# Design review: a nanobody against a Sphingobium fluviale LysR family transcriptional regulator

Target, the LysR family regulator (possibly a single domain of it): MINAGRKRISRVNVRTFDIGKFDLNLLRALHMLLRERNVTRAANELHVTQQAMSGSLKRLRQHFDDPLFIRVGQHLEPTPMVLIFIES

Starting nanobody, numbered sequentially along the chain: DVQLVESGGGLVNPGGSLRLSCAASGRTFDRYLYGWFRQAPGKEREFVVAIYRDIKTKDAVSLEGRFTISRDNAKNTVYLQINSLRPEDTAVYYCASISPLNLGYSYPSSEFDYWGQGTLVTVSS

Modelled complex:
């Protein structure tokens, strides 16, 4: 069965404490990925491992149902979804 | 499921150009990333270029900018333009696709889910 809608996230696992920390950390990751256009540099700027940054990108992709960044040469190219979200 | 069919391969002279086509079936053409790979005799399959919607990669550095990807959404078709052909470009060229949500930081062939049968390009010496 093809799911035409988005995956549901269990709201029970996303409490105020987790939501606040989750949203802030993911927003910081998104901002830094956009600024640095490079996963390693973004991870270094946030003082996290490259694996942690990659995990944040994966969660962001699932939330937006969009790749958000595509590697082009040595840099990441943002998709229009990123640009639209940042301006809102 | 995605089905991919390459065409446009053949025998060409050195210095020539060739355009390969990859017809993709399915209503979700726009949701996939498409890549071109090639495999020369006795060698491992190697990445050439990829495209997701309007975002194109550059070709691999060893290919010196001679390979360009494009697409036509009305025809659900991806193209590979090959310029300044050399004998070492002789290979079977494959079209492949993957959901970009599942793609890592590089384009290893092992991560692509759907593959065409390939089209042979032979550059005479």
């Amino acid at each position: 069965m093809i799911n035409a809608g988005r995956k549901r996230i269990s709201r029970v696992n996303v409490r105020t404490f987790d939501i606040g920390k989750f949203d802030l950390n993911l927003l910081r990751a998104l901002h830094m990925l956009l600024r640095e256009r490079n996963v390693t540099r973004a991870a270094n700027e946030l003082h996290v491992t490259q694996q942690a940054m990659s995990g944040s990108l994966k969660r962001l992709r699932q939330h937006f149902d969009d790749p958000l960044f595509i590697r082009v040469g040595q840099h990441l190219e943002p998709t229009p979804m990123v640009l639209i979200f940042i301006e809102s | 499921d995605v089905q991919l069919v390459e065409s446009g391969g053949g025998l060409v002279n050195p210095g020539g150009s060739l355009r390969l086509s990859c017809a993709a079936s399915g209503r979700t053409f726009d949701r996939y990333l498409y890549g071109w790979f090639r495999q020369a005799p006795g060698k491992e399959r190697e990445f050439v270029v990829a495209i997701y919607r309007d975002i194109k990669t550059k070709d691999a550095v060893s290919l010196e900018g001679r390979f360009t990807i494009s697409r036509d959404n009305a025809k659900n078709t991806v193209y590979l333009q090959i310029n300044s052909l050399r004998p070492e470009d002789t290979a079977v060229y494959y079209c492949a696709s993957i959901s970009p949500l599942n793609l890592g930081y590089s384009y290893p062939s092992s991560e692509f889910d759907y593959w065409g049968q390939g089209t042979l390009v032979t550059v005479s010496s």

Every structure and binding effect described here was predicted by computation, not measured.

## Round 1: Y52I/K56D/Y105E/Y107W

Y52I/K56D/Y105E/Y107W ranked far worse than the starting design. In the nanobody's CDR2, Y52 had rested against target P67 and I70, while K56 only grazed target V72. In CDR3, Y105 had contacted target V39, and Y107 had hydrogen-bonded to the backbone of target R71. The variant could not be placed reliably on the target, and no single mutation could be blamed.

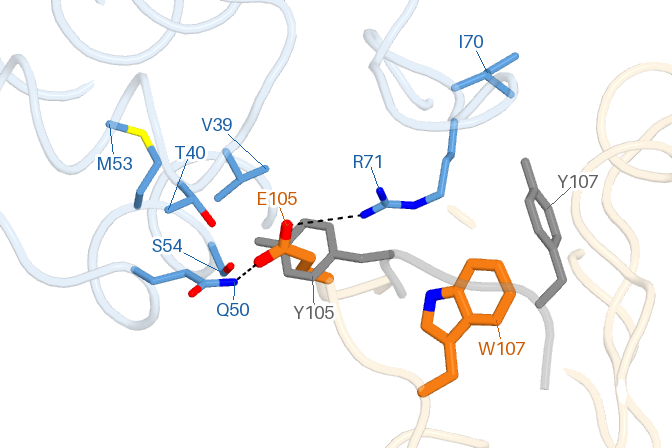
Y105E/Y107W near target V39, I70 and R71, with old side chains in gray, new ones in orange and target residues in blue. These views use one predicted model apiece and draw its polar contacts as dashes; the text counts only contacts that most of the models share.

## Round 2: Y52S

On its own, Y52S underperformed the starting design in silico by a wide margin. The tyrosine had spanned P67 in a target loop and I70 in a target strand, and with serine no dependable complex emerged. Serine keeps a hydroxyl but has no ring, which suggested that these nonpolar target residues needed the broad aromatic face.

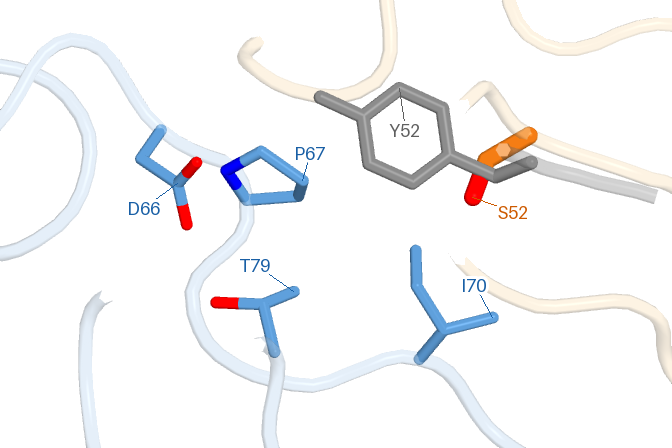
Y52S with target D66, P67, I70 and T79.

## Round 3: T57P/L101N/Y107V/F112M

T57P/L101N/Y107V/F112M was computed to be strongly unfavorable relative to the starting design. In CDR3, L101 had lain along the target's D65–P67 loop and Y107 had bonded to the target R71 backbone, whereas F112 had no consistent contact. T57 in CDR2 had only brushed target R71 and V72.

The variant's binding mode was uncertain. A polar residue at 101, a valine unable to replace the tyrosine's hydrogen bond, or a proline constraining CDR2 could each have contributed.

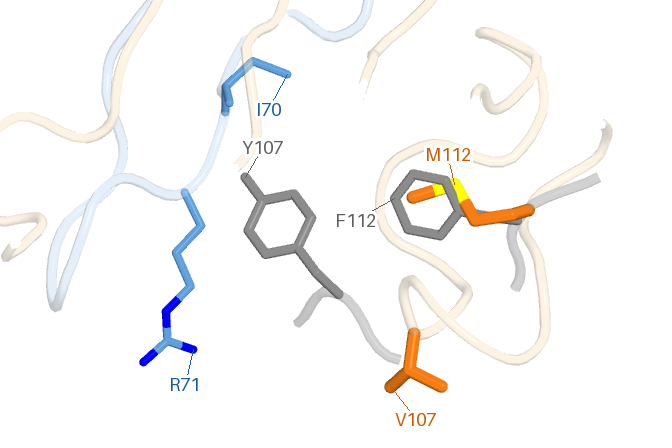
Y107V/F112M laid onto the earlier design's pose, beside target I70 and R71.

## Round 4: N102D/Y105N

The CDR3 pair N102D/Y105N outperformed the starting design in silico and became the best design so far. Nanobody N105 kept the tyrosine's contact with V39, on a target helix, and added a backbone hydrogen bond to target R71. Nanobody position 102 had no regular partner before or after. The smaller residue at 105 may have let the loop settle against the target strand, although the two mutations were not tested separately.

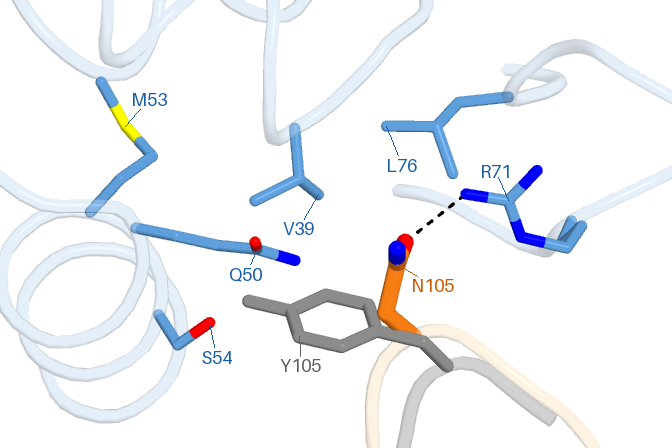
Y105N among target residues including V39, Q50 and R71.

## Round 5: Y52G

With Y52G, the nanobody ranked far worse than the best design so far. Glycine removed the CDR2 side chain that had covered target P67 and I70, and the prediction no longer settled on a trustworthy arrangement. Added flexibility may have mattered, but the loss of the ring was the simpler explanation, since it also fitted serine.

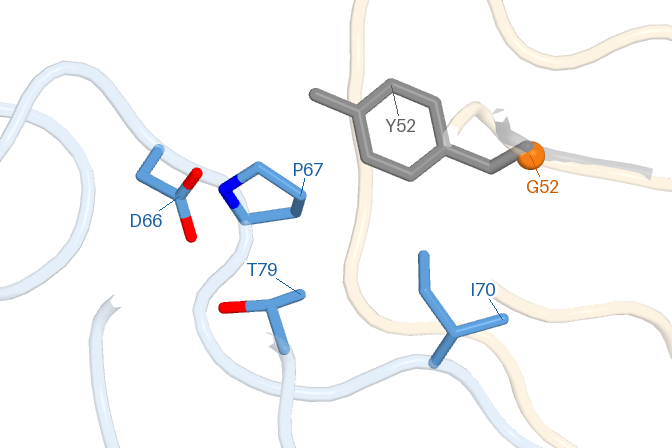
Y52G superimposed on the earlier design's pose, with target D66, P67, I70 and T79.

## Round 6: R31Y/L101V/L103D/N105E

R31Y/L101V/L103D/N105E heavily underperformed the best design so far in silico. R31 in CDR1 had formed a salt bridge with target D65, which tyrosine cannot reproduce. In CDR3, L101 had contacted target R61 and D65–P67, while L103 and N105 had made backbone hydrogen bonds to target R61 and R71, respectively.

No reliable complex showed what replaced these contacts. The missing charge pair, the shorter side chain at 101 and repulsion among new acids near the nanobody's own D102 were all plausible causes.

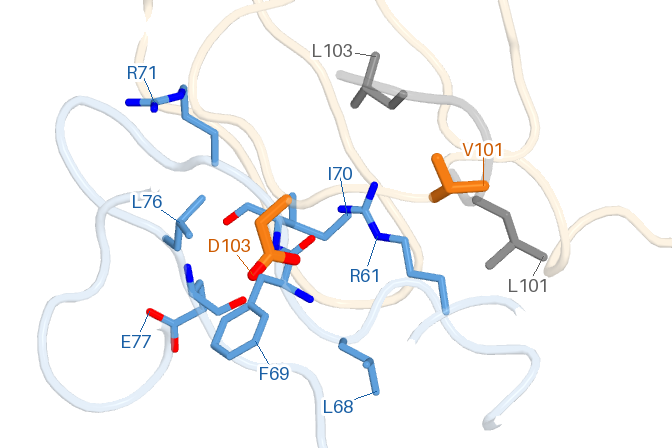
L101V/L103D overlaid on the earlier design's pose, near target R61, F69, I70 and R71.

## Round 7: K56W/P100D/L103E/N105E

The combination K56W/P100D/L103E/N105E was computed to be highly unfavorable against the best design so far. It put a bulky ring where K56 in CDR2 had skimmed target V72. It also placed acids at CDR3 positions that had met target P67 (P100), R61 (L103), and V39 and R71 (N105). The new contacts could not be established. As in round 6, crowded negative charge may have disturbed CDR3, here with the added loss of proline's rigidity.

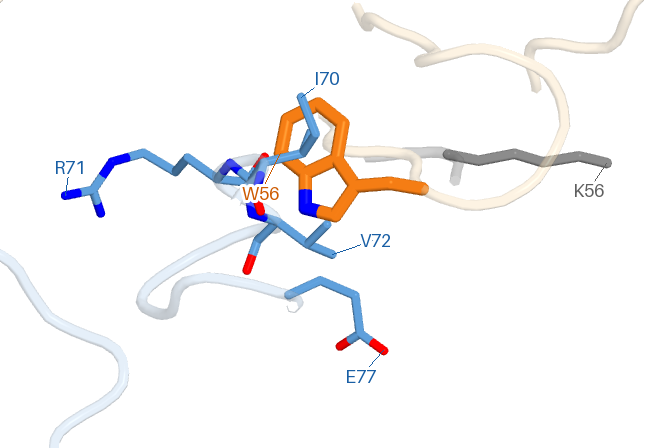
K56W set onto the earlier design's pose, with target I70, R71, V72 and E77.

## Round 8: T28P/L33F/S106Q/P108R

T28P/L33F/S106Q/P108R ranked better than the best design so far, and all four mutations were carried forward. In CDR1, L33 had hardly reached target I70, whereas F33 packed against it. In CDR3, Q106 stayed at the fringe of target R71, as serine had. Nanobody positions 28 and 108 made no persistent contact in either form, and L101 lost its contact with target P67.

Better coverage of the target's hydrophobic I70 was the most visible explanation, but this round alone could not assign the gain.

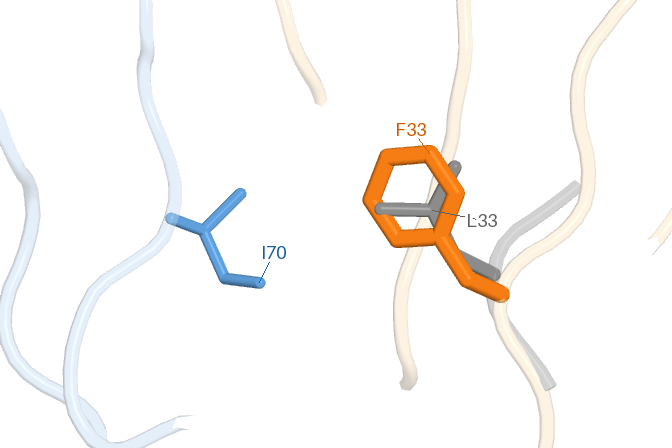
L33F beside target I70.

## Round 9: F33S

F33S underperformed the best design so far in silico, so phenylalanine stayed. Serine gave up the CDR1 contact with target I70, and the return of nanobody L101 to target P67 did not compensate. This isolated change supported the inference that position 33 benefited from a side chain large and nonpolar enough to cover target I70.

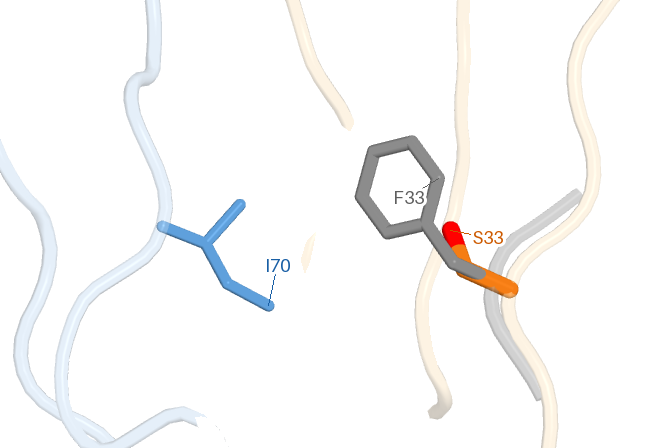
F33S next to target I70.

## Round 10: Y52L

Compared with the best design so far, Y52L ranked far worse. Leucine is hydrophobic and might in principle suit target P67 and I70, yet the variant had no credible placement on the target. Hydrophobicity alone was apparently insufficient at this CDR2 position, where tyrosine's reach and flat shape probably mattered.

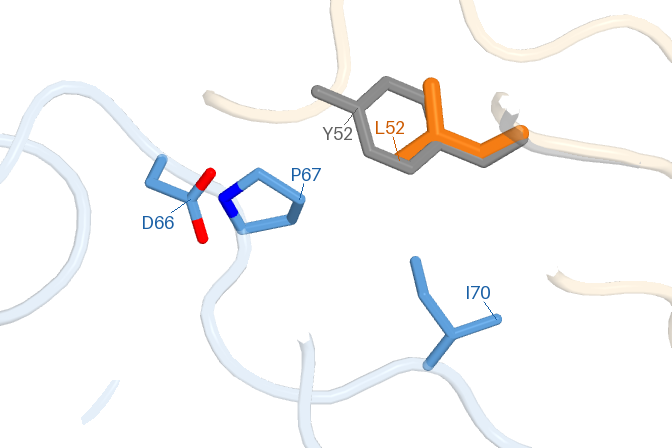
Y52L laid onto the earlier design's pose, with target D66, P67 and I70.

## Round 11: S99D

S99D was computed to be favorable and was incorporated into the best design so far. Neither serine nor aspartate at this CDR3 position held a steady contact with the target. However, nanobody D102, introduced in round 4, now formed a salt bridge with K58 on a target helix. The benefit therefore seemed indirect, perhaps a shift in loop conformation that presented D102 to the lysine.

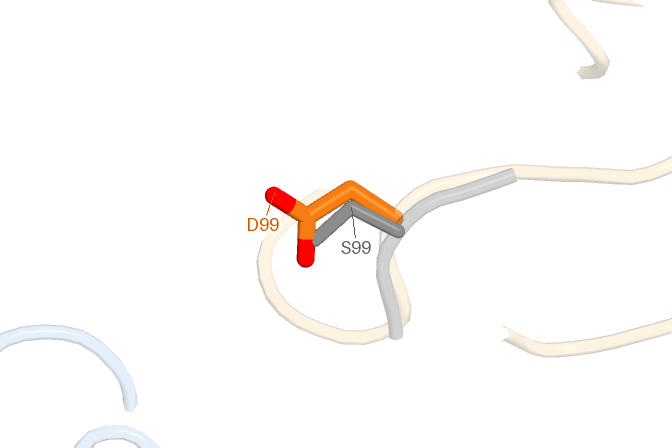
S99D, with no target residue close enough to be drawn.

## Round 12: Y52R/T57V

The CDR2 pair Y52R/T57V greatly underperformed the best design so far in silico. Nanobody T57 had made only glancing contact with target I70, R71 and V72. Arginine at 52 substituted a flexible, charged group for the ring on target P67 and I70. The resulting complex was too uncertain to interpret. Earlier single mutations made Y52R the likelier cause, without clearing T57V.

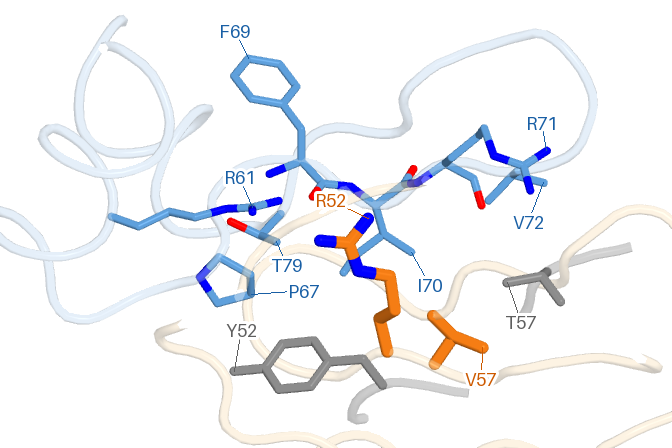
Y52R/T57V superimposed on the earlier design's pose, near target P67, I70, R71 and V72.

## Round 13: Y107F

Y107F ranked worse than the best design so far. The CDR3 tyrosine had both leaned on target R71 and hydrogen-bonded to its backbone. Phenylalanine preserved the packing but lost the bond. Because the two side chains differ only by a hydroxyl, this was fairly direct evidence that the bond contributed to predicted binding.

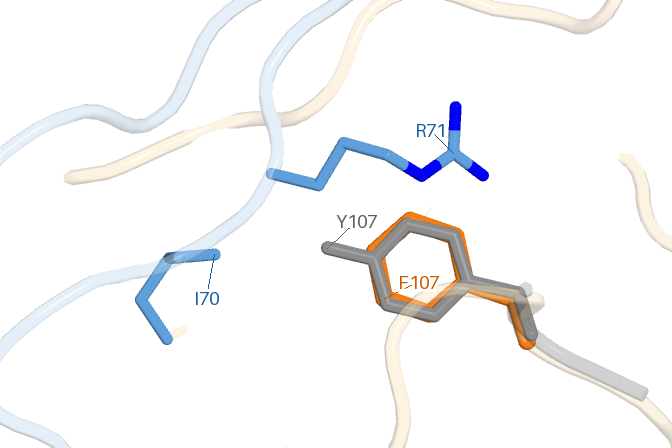
Y107F with target I70 and R71.

## Round 14: I55E/Y107F

Together, I55E/Y107F were computed to be strongly unfavorable relative to the best design so far. I55 in CDR2 had nestled against target I70, E77 and T79, and the variant yielded no well-defined complex. The setback exceeded that of Y107F alone, implicating I55E. Glutamate probably sacrificed nonpolar packing while bringing a like charge close to target E77.

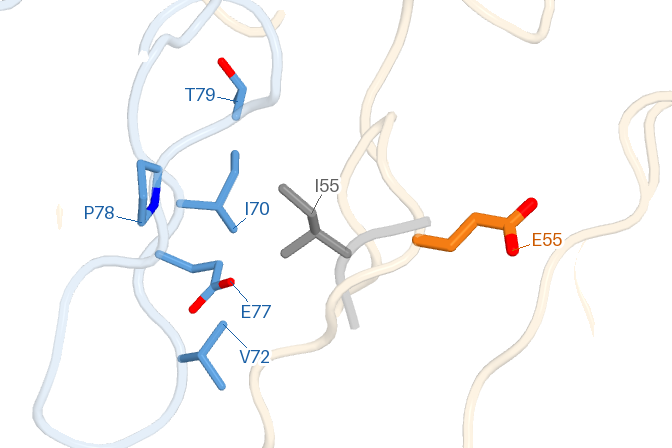
I55E overlaid on the earlier design's pose, near target I70, E77 and T79.

## Round 15: K56F/L103Y

In silico, K56F/L103Y underperformed the best design so far. F56 in CDR2 touched target V72 as lightly as lysine had. Y103 in CDR3 kept the backbone hydrogen bond to target R61, added packing against target R61 and I70, and bonded to the target R71 backbone. Elsewhere, nanobody F33 reached target P67, N105 hydrogen-bonded to target R61, and Q106 made a backbone hydrogen bond to target R71.

Against these gains, nanobody I55 lost target E77, and L101 lost target D65 and D66. The larger residue at 103 may have shifted the interface, trading established contacts for less useful ones, though its effect was not separated from that of K56F.

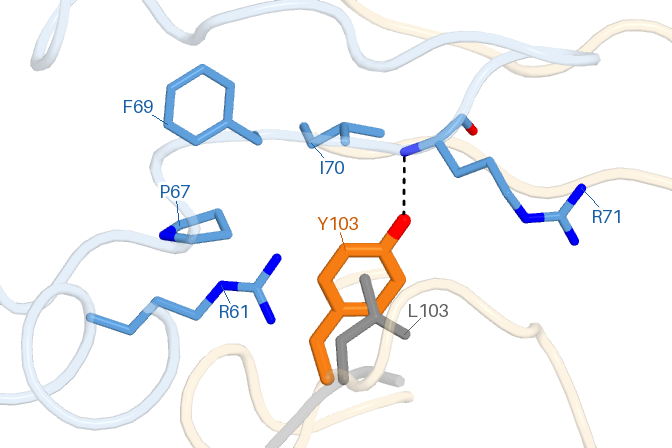
L103Y with target R61, P67, F69, I70 and R71.

## Round 16: K56R

K56R ranked about level with the best design so far and was not adopted. Arginine kept the positive charge and, like lysine, only grazed target V72. The result fitted a conservative mutation at a CDR2 position on the rim of the interface.

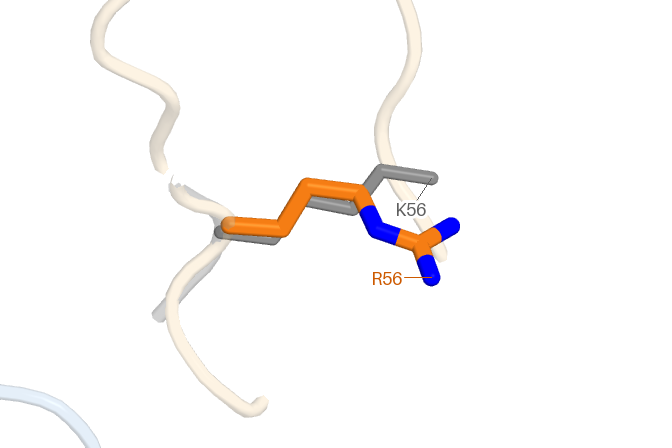
K56R, with no target residue near enough to appear.

## Round 17: Y52N/Y107F

Y52N/Y107F ranked far worse than the best design so far. It removed both the CDR2 ring over target P67 and I70 and the CDR3 hydroxyl that bonded to the target R71 backbone, leaving no reliable binding mode. Y107F alone had been milder, so the small, polar asparagine at 52 probably accounted for the further decline.

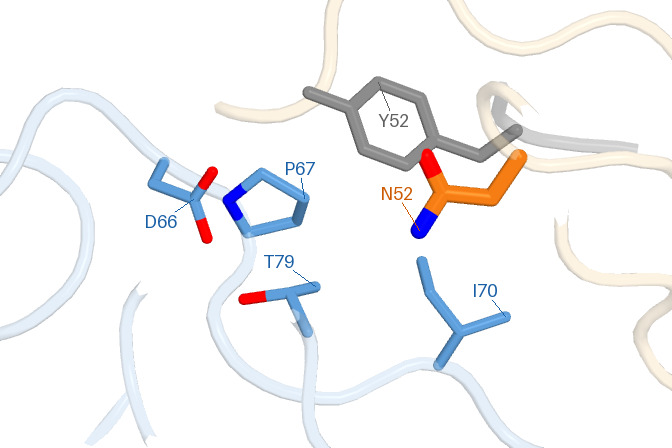
Y52N set onto the earlier design's pose, with target D66, P67, I70 and T79.

## Final design: T28P/L33F/S99D/N102D/Y105N/S106Q/P108R

The best design overall was the one reached in round 11, which also carried the mutations of rounds 4 and 8. It ranked far better than the starting design, and its interface was predicted with confidence.

Final sequence: DVQLVESGGGLVNPGGSLRLSCAASGRPFDRYFYGWFRQAPGKEREFVVAIYRDIKTKDAVSLEGRFTISRDNAKNTVYLQINSLRPEDTAVYYCASIDPLDLGNQYRSSEFDYWGQGTLVTVSS

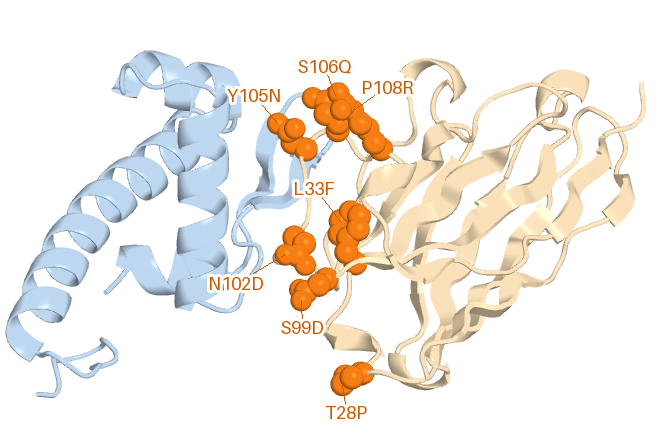
The whole final complex, with the target in pale blue, the nanobody in pale orange and side chains that differ from the start as orange spheres.

## What the predictions favored

The predictions favored nonpolar coverage of target P67 and I70, supplied by nanobody Y52, F33 and I55, with P100 and L101 along the target's D65–P67 loop. Tyrosine at 52 was the clearest preference. Every variant lacking it ranked far worse, although no other aromatic residue was tried.

Around this patch, they favored specific polar contacts. Nanobody 107 did best as tyrosine, with its hydroxyl on the target R71 backbone, while L103 and N105 made backbone hydrogen bonds to target R61 and R71. Positive R31 on the nanobody paired with target D65, and negative D102 paired with target K58 once nanobody D99 was present.

They argued against replacing nanobody Y52 with small, aliphatic or charged residues, shrinking F33, removing the Y107 hydroxyl or putting an acid at 55. Acids at 100, 103 and 105, and tyrosine at 103, were also suspect, though tested only in combinations. Extra contacts did not ensure better predicted binding when those of nanobody I55 and L101 were eroded.